# Editing an antibody Fv against a protein adenylyltransferase

Target, a protein adenylyltransferase: MDALSLLREHEPELKKRFSVAKIGIFGSFSRREERLDSDVDILVTFQEGKKTFDNFMGTKFYLEDLFQRKVDLVTDAALKPLIREPILQEVVYA

Starting Fv, with heavy (HC) and light (LC) chains each numbered sequentially: VH: QVQLVQSGAEVKKPGASVKVSCKASGYTFTKHAINWVRQAPGQGLEWMGEIMPLVAYTYYDEKFQGRVTMTRDTSISTAYMELSRLRSDDTAVYYCARSTGHILGSLGYWGQGTTVTVSS VL: DIQMTQSPSFLSASVGDRVTITCRASQSIHSNLAWYQQKPEKAPKRLIYKASKLDSGVPSRFSGSGSGTEFTLTISSLQPEDFATYYCQQRYNGTATFGQGTKLEIK

Predicted structure:
């Protein structure tokens, strides 16, 4: 819950600074099963034409600072076919 | 030990530009943003912006948008701040400081400051 | 924008006194607040980060407390070297905002 609440609070800044269109949490943090050392799994979509290395890495750095742990940042297009639908059903968007 | 060493004092005329350097050592330069903070004589601290050296990401305070440019050279672990179209009220000490995080967090390490004097 | 207001702006105290400086944010910043000490002609030095965590090498007479919108820096027994200007600073999101400062002078 803390991770999702933080993500929602900061979504406007992520949209402004990094051209994020949609952002959500999945994996152990979305299920409230995280350990002390669990990475935060984040699914992101950027505005059209704004999926750049700078925007991707800036989003990752911002979220790692926000969550004080490693963030696994994934775009929709990077989801492998076998795991795509389970992740999309699991994700909780900001 | 983290150390930030800045370039020396500058005297400029109105309308000119100034470029201040900040050489970092004692940590992985590309993993932490360098922030720039200025202080006019007798005044408080004023945050100007930051650069994250890994990707040349910059974010400027709106007051300086259009006049400030922050750059870096990762080969020499050095950040730069350039302020253009100088006016007398840009007279200040300019500090570089390192973020605790990548691009967020407080400023745990500071350079010694660079005095910039703008006078006609 | 998040505004930071310090009080008092000016404080006169004696060695040995307990002093308290307050910083208020215009919106919740959770614990994303730092305290800095600055002496004349010197760079600021961080004392406290994350509202209450003492920076390395800072004497234990310094302490910070608070969360949300109201924060306090306390010096439990003022020493001669503590006469300086103190700043709070938020870093909740992308921008950093300093308070206007509190000048602490000897009485």
């Amino acid at each position: 819950m803390d991770a999702l609440s933080l993500l929602r609070e900061h979504e406007p800044e992520l949209k402004k600074r990094f051209s994020v269109a949609k952002i959500g949490i999945f994996g152990s943090f979305s299920r409230r099963e995280e350990r002390l050392d669990s990475d935060v799994d984040i699914l992101v979509t950027f505005q059209e034409g704004k999926k750049t290395f700078d925007n991707f890495m800036g989003t990752k750095f911002y979220l790692e600072d926000l969550f004080q742990r490693k963030v696994d940042l994934v775009t929709d297009a990077a989801l492998k076919p076998l795991i795509r639908e389970p992740i999309l059903q699991e994700v909780v968007y900001a | 030990q983290v150390q930030l060493v800045q370039s020396g004092a500058e005297v400029k005329k109105p309308g000119a530009s100034v470029k201040v350097s900040c050489k970092a050592s004692g940590y992985t330069f590309t993993k932490h943003a360098i922030n720039w903070v200025r202080q006019a004589p007798g005044q408080g601290l004023e945050w100007m912006g930051e650069i994250m050296p890994l990707v040349a990401y910059t974010y400027y305070d709106e007051k300086f948008q259009g006049r400030v440019t922050m750059t870096r050279d990762t080969s020499i672990s050095t950040a730069y701040m350039e302020l253009s179209r100088l006016r007398s009220d840009d007279t200040a000490v300019y500090y570089c400081a390192r973020s605790t995080g990548h691009i967020l967090g407080s400023l745990g390490y500071w350079g010694q400051g660079t005095t910039v004097t703008v006078s006609s | 924008d998040i505004q930071m207001t310090q009080s008092p702006s000016f404080l006169s105290a004696s060695v040995g006194d307990r002093v308290t400086i307050t910083c208020r944010a215009s919106q919740s910043i959770h614990s994303n607040l730092a305290w800095y000490q600055q002496k004349p002609e010197k760079a600021p030095k961080r004392l406290i980060y994350k509202a209450s965590k003492l920076d390395s090498g800072v004497p234990s007479r310094f302490s910070g407390s608070g969360s949300g919108t109201e924060f306090t820096l306390t010096i439990s027994s003022l020493q001669p070297e503590d006469f300086a200007t103190y700043y709070c600073q938020q870093r909740y999101n992308g921008t950093a905002t300093f308070g206007q400062g509190t000048k602490l002078e000897i009485k």

All structures and binding effects were computed, not measured, and may be mistaken.

## Variant 1: LC H30K

LC H30, changed here to lysine, had formed a hydrogen bond to target E9. Applied to the starting design, the first baseline, the edit was predicted to be binding-neutral and was not kept. The lysine made a salt bridge with E9, and LC Y92 gained packing against the same residue. Exchanging one polar contact for another apparently offered little.

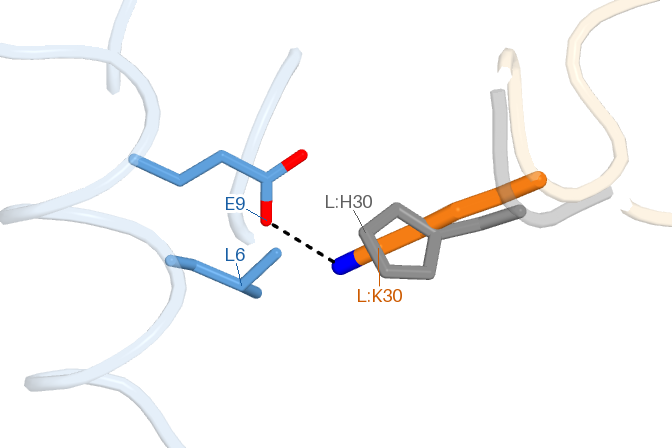
LC H30K near target L6 and E9, with the old side chain gray, the new one orange and target residues blue. Throughout, dashed lines are the polar contacts of just the one model drawn; the text counts only contacts that most of the models share.

## Variant 2: HC I103R

HC I103 had rested against target F61, with its backbone hydrogen-bonded to target D65. With arginine in its place, predicted binding was far worse than the baseline's, and the edit was dropped. The complex could not be modelled reliably. A long, charged side chain probably suited this aromatic surface poorly.

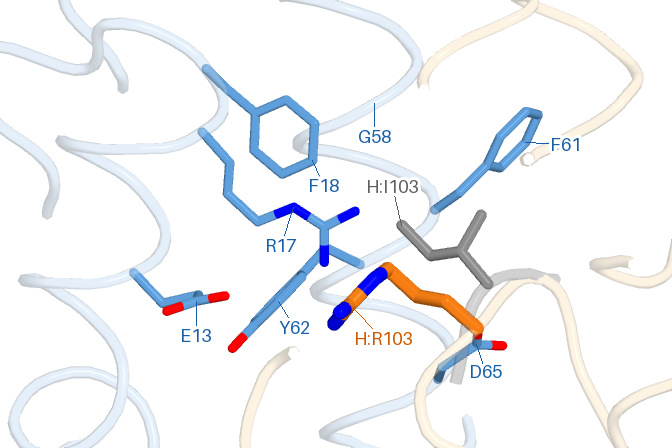
HC I103R among target residues including F18, F61, Y62 and D65.

## Variant 3: HC S106D

Aspartate replaced HC S106, which had no lasting contact with the target. If tested, this variant was expected to come out level with the baseline, so serine stayed. The aspartate also found no steady partner, probably lying too far away for its charge to help. LC N93 lost its packing against target E13 at little apparent cost.

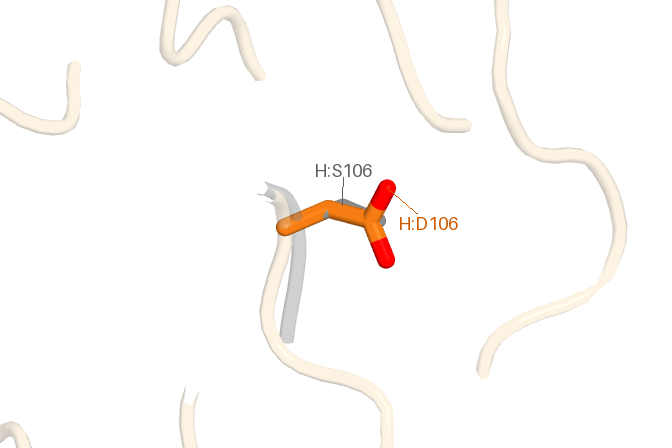
HC S106D, with no target residue close enough to be drawn.

## Variant 4: LC N93G

This edit removed the side chain of LC N93, which had lain against target E13. Predicted affinity was essentially unchanged, and the baseline stood. Glycine only grazed the target, but the backbone of neighboring LC G94 gained a hydrogen bond to target R17, which may have offset the lost packing.

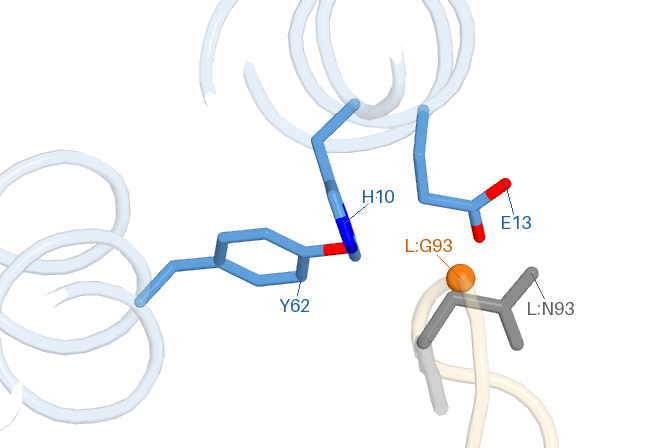
LC N93G beside target H10, E13 and Y62.

## Variant 5: HC I103T/L104I

HC I103 had packed against target F61, and HC L104 against target Y62 and D65. Both backbones had hydrogen-bonded to D65. When threonine and isoleucine were tried, modelled binding dropped sharply, and the pair was discarded. No dependable binding geometry emerged. Threonine is smaller and more polar than isoleucine, while isoleucine branches closer to the backbone than leucine. Either change could have disturbed the loop's fit.

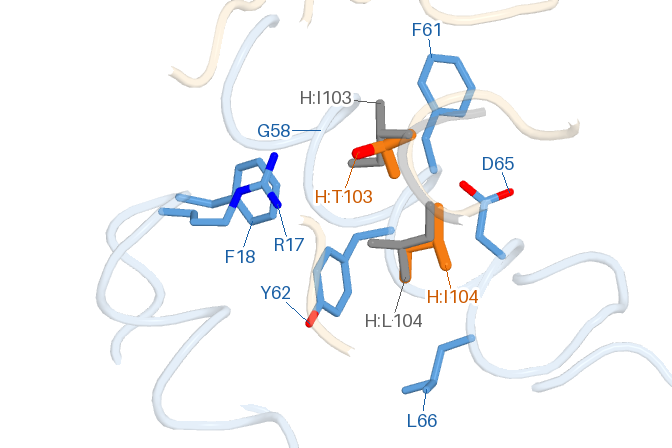
HC I103T/L104I near target F61, Y62, D65 and L66.

## Variant 6: HC Y57R/H102L and LC H30G

HC Y57 had covered target R17 and F18 and hydrogen-bonded to R17. HC H102 had contacted target F61, E64 and D65, and LC H30 had bonded to target E9. Applied to the baseline, the edits strongly disfavored predicted binding and were rejected. The structure was too uncertain to read contacts from. Repulsion between the new arginine and target R17 was one possible cause, but no edit could be singled out.

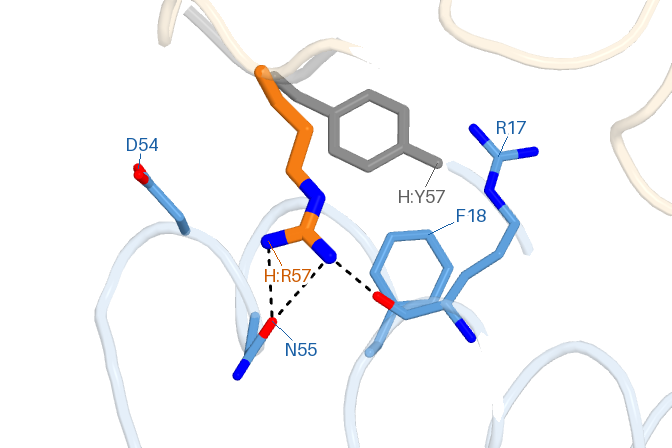
HC Y57R near target R17, F18, D54 and N55.

## Variant 7: HC L54G/Y59N

Both edits shortened side chains in CDR-H2, where HC L54 had leaned on target F61 and HC Y59 on target R17. Against the baseline, the prediction was better, and this variant became the new baseline.

HC G54 only brushed target F53, and HC N59 scarcely reached R17. However, the backbone of HC A56 gained a hydrogen bond to target D54, while LC H30 and LC Y92 gained packing against target E9. Removing bulk may have let the Fv settle more favorably, although the two contributions were not separated.

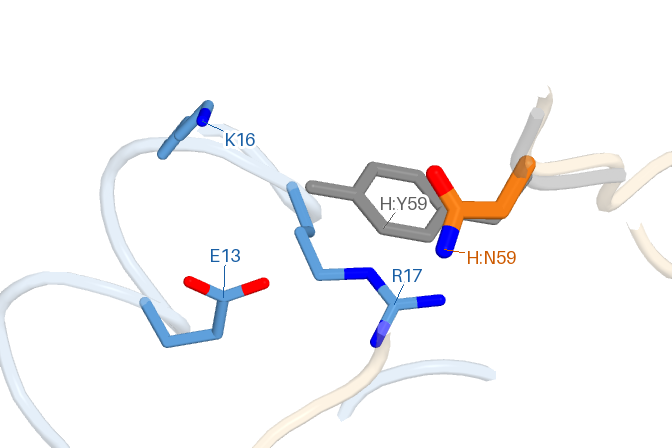
HC Y59N beside target E13, K16 and R17.

## Variant 8: HC M52Q/Y57G and LC G94S

HC M52 had packed against target F61, and HC Y57 against target R17 and F18. LC G94 had made only glancing contact with target E13 and R17. The combination was expected to come out ahead of the baseline, and all three edits were carried forward.

HC Q52 maintained the F61 contact, whereas HC G57 barely reached R17. LC S94 hydrogen-bonded to E13 and R17, with a backbone bond to E13 as well. HC L104 gained contact with target L66, but HC A56 lost its bond to target D54, and HC H102 lost its bond to target E64 and its packing against D65. A small hydroxyl between charged residues plausibly helped, but the joint result did not show that each edit was useful.

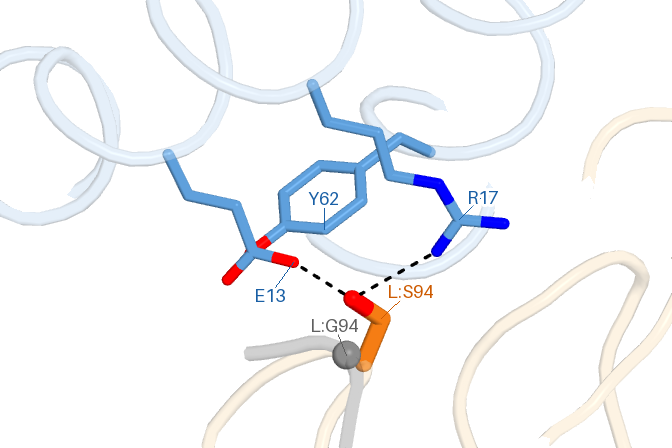
LC G94S beside target E13, R17 and Y62.

## Variant 9: HC H102W and LC K50Q

HC H102 had lain against target F61 with a backbone bond to D65, while LC K50 had skimmed target Q68. Computed affinity after these edits was about the same, and neither was adopted. Tryptophan preserved the histidine's contacts and added packing against D65. Glutamine had no stable partner, and HC L104 lost contact with target L66. HC position 102 seemed to accept a larger ring without clear benefit.

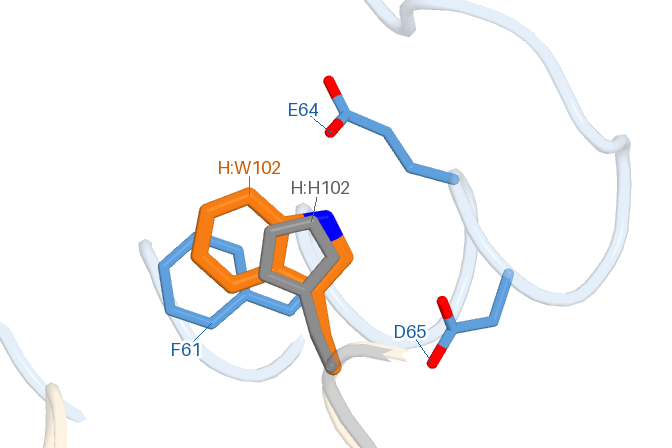
HC H102W near target F61, E64 and D65.

## Variant 10: HC I103L/L104V and LC N93R

HC I103 had fitted against target G58, F61 and Y62, and HC L104 against Y62, D65 and L66. LC N93 had packed against and hydrogen-bonded to target E13. With the three edits, modelled binding fell steeply, so the baseline was retained.

Both backbone bonds to D65 survived, but HC L103 traded G58 and F61 for target R17 and F18, and HC V104 packed only against Y62. LC R93 formed a salt bridge with target E9, while LC R91 came close to the like-charged R17. Altered hydrophobic packing, repulsion or both may have outweighed the new bridge.

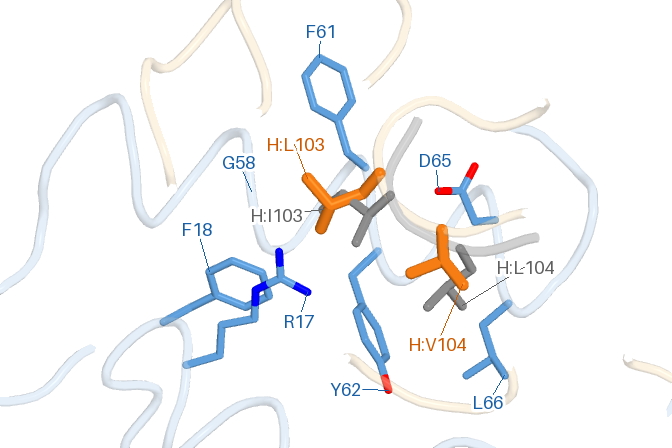
HC I103L/L104V near target R17, F18, F61, Y62 and D65.

## Variant 11: HC L104Y and LC N93Y

Tyrosines replaced HC L104, which had touched target Y62, D65 and L66, and LC N93, which had engaged target E13. Applied to the baseline, the pair was predicted to disfavor binding and was set aside. HC Y104 held on to Y62 and D65 but not L66, and LC Y93 made no persistent contact. The rings seemed to add bulk without replacing the lost interactions, and either could have been responsible.

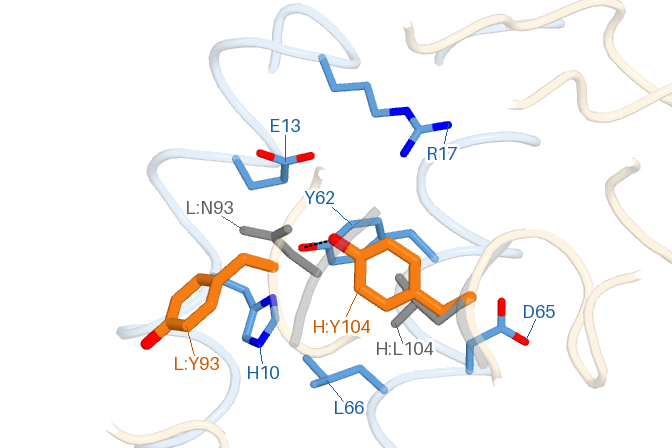
HC L104Y and LC N93Y with target E13, Y62, D65 and L66.

## Variant 12: HC G57Y

HC G57 had only brushed target R17, and this edit restored the starting tyrosine. Compared with the baseline, predicted binding was better, making this the new baseline.

The ring again packed against target R17 and F18. HC N59 gained a hydrogen bond to R17, while HC E50 lost its salt bridge and LC S94 its hydrogen bond to that residue. An aromatic face suits both arginine and phenylalanine, which probably explained the gain. The result also suggested that variant 8 had advanced despite losing this tyrosine.

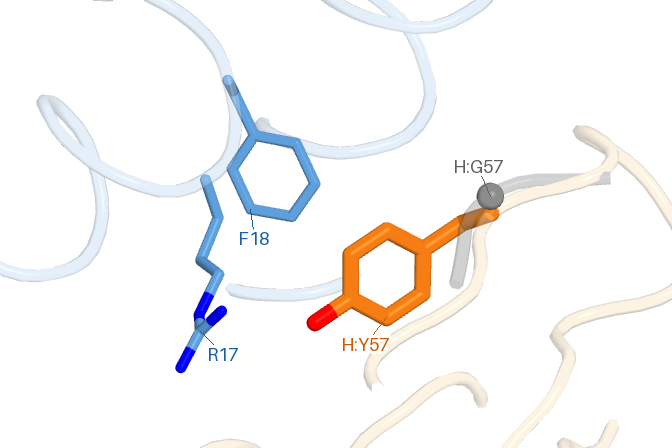
HC G57Y beside target R17 and F18.

## Variant 13: HC Y57H

Histidine replaced HC Y57, which had spanned target R17 and F18. If tested, the variant was expected to fall behind the baseline, so tyrosine stayed. Histidine packed against F18 and target D54 but not R17. HC E50 and LC S94 regained their bonds to R17, while HC N59 lost its own. Those polar contacts apparently could not make up for the larger ring lying across R17.

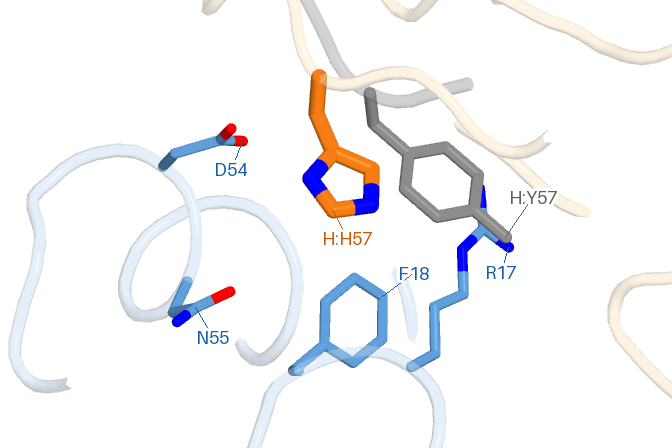
HC Y57H near target R17, F18, D54 and N55.

## Variant 14: HC L104S and LC S94G

HC L104 had rested on target Y62 and D65, with a backbone bond to D65, and LC S94 had hydrogen-bonded to target E13. Predicted affinity after the edits was greatly reduced, and both were dropped.

HC S104 hardly reached D65, although LC G94 bonded to E13 through its backbone. HC N59 lost its bond to target R17, and LC Y92 its hold on target E9. Loss of the leucine's hydrophobic packing was a likely contributor, but that edit was not tested alone.

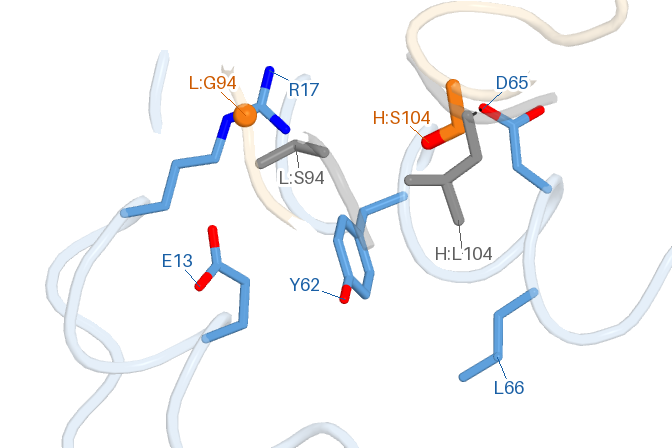
HC L104S and LC S94G with target E13, R17, Y62 and D65.

## Variant 15: HC Q52Y and LC S94R

Larger residues replaced HC Q52, which had touched target F61, and LC S94, which had bonded to target E13. When the pair was tried, binding dropped markedly in the model, and the baseline stood. No trustworthy complex was available to explain why. Crowding at either site, or repulsion between the new arginine and target R17, was plausible.

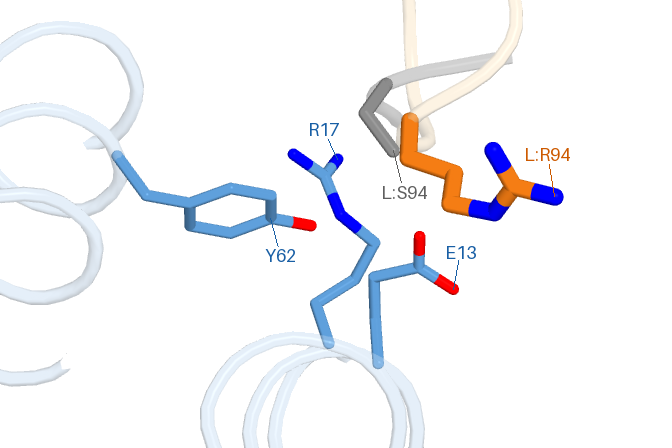
LC S94R near target E13, R17 and Y62.

## Variant 16: HC G54S

Serine replaced HC G54, which had lightly touched target F53. Applied to the baseline, the edit was predicted to be neutral and was not kept. Serine grazed target F53 and F61, while HC V55 lost its packing against target M57. This position appeared to tolerate either small residue.

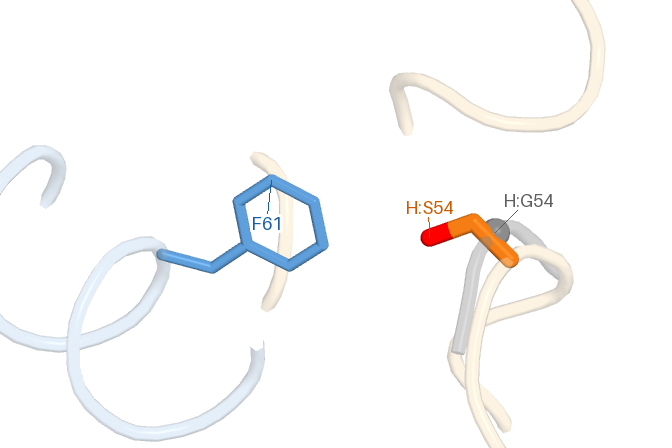
HC G54S beside target F61.

## The final design

The best design was variant 12, which differed from the start by HC M52Q/L54G/Y59N and LC G94S. Its predicted binding was far better than that of the starting Fv, and its interface was modelled with confidence.

Final sequence: VH: QVQLVQSGAEVKKPGASVKVSCKASGYTFTKHAINWVRQAPGQGLEWMGEIQPGVAYTNYDEKFQGRVTMTRDTSISTAYMELSRLRSDDTAVYYCARSTGHILGSLGYWGQGTTVTVSS VL: DIQMTQSPSFLSASVGDRVTITCRASQSIHSNLAWYQQKPEKAPKRLIYKASKLDSGVPSRFSGSGSGTEFTLTISSLQPEDFATYYCQQRYNSTATFGQGTKLEIK

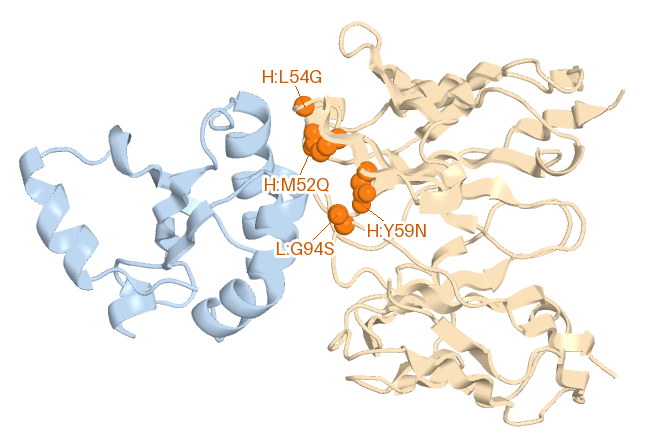
The whole final complex, with the target pale blue, the binder pale orange and side chains that differ from the start as orange spheres.

## What the target wants from a binder

The predictions favored a hydrophobic CDR-H3, with HC I103 against target F18, G58, F61 and Y62, and HC L104 against Y62 and D65. The backbones of HC positions 102 to 104 hydrogen-bonded to D65, and either histidine or tryptophan served at 102. In CDR-H2, they favored tyrosine at HC 57 across target R17 and F18, a preference over glycine and histidine supported by single edits. HC Q52 and HC V55 supplied further packing against F61, with a small residue at HC 54.

Around this core, the favored design met target charges with neutral hydrogen-bonding groups: HC N59 and LC T95 at R17, LC S94 at E13, and LC H30 and LC Y92 at E9.

The predictions argued against changing HC I103 or HC L104. Every variant that did so fared worse, even with conservative replacements, although only HC I103R was tested alone. They also suggested caution with added positive charge near target R17, and gave no sign that a new salt bridge to E9 was enough to improve binding.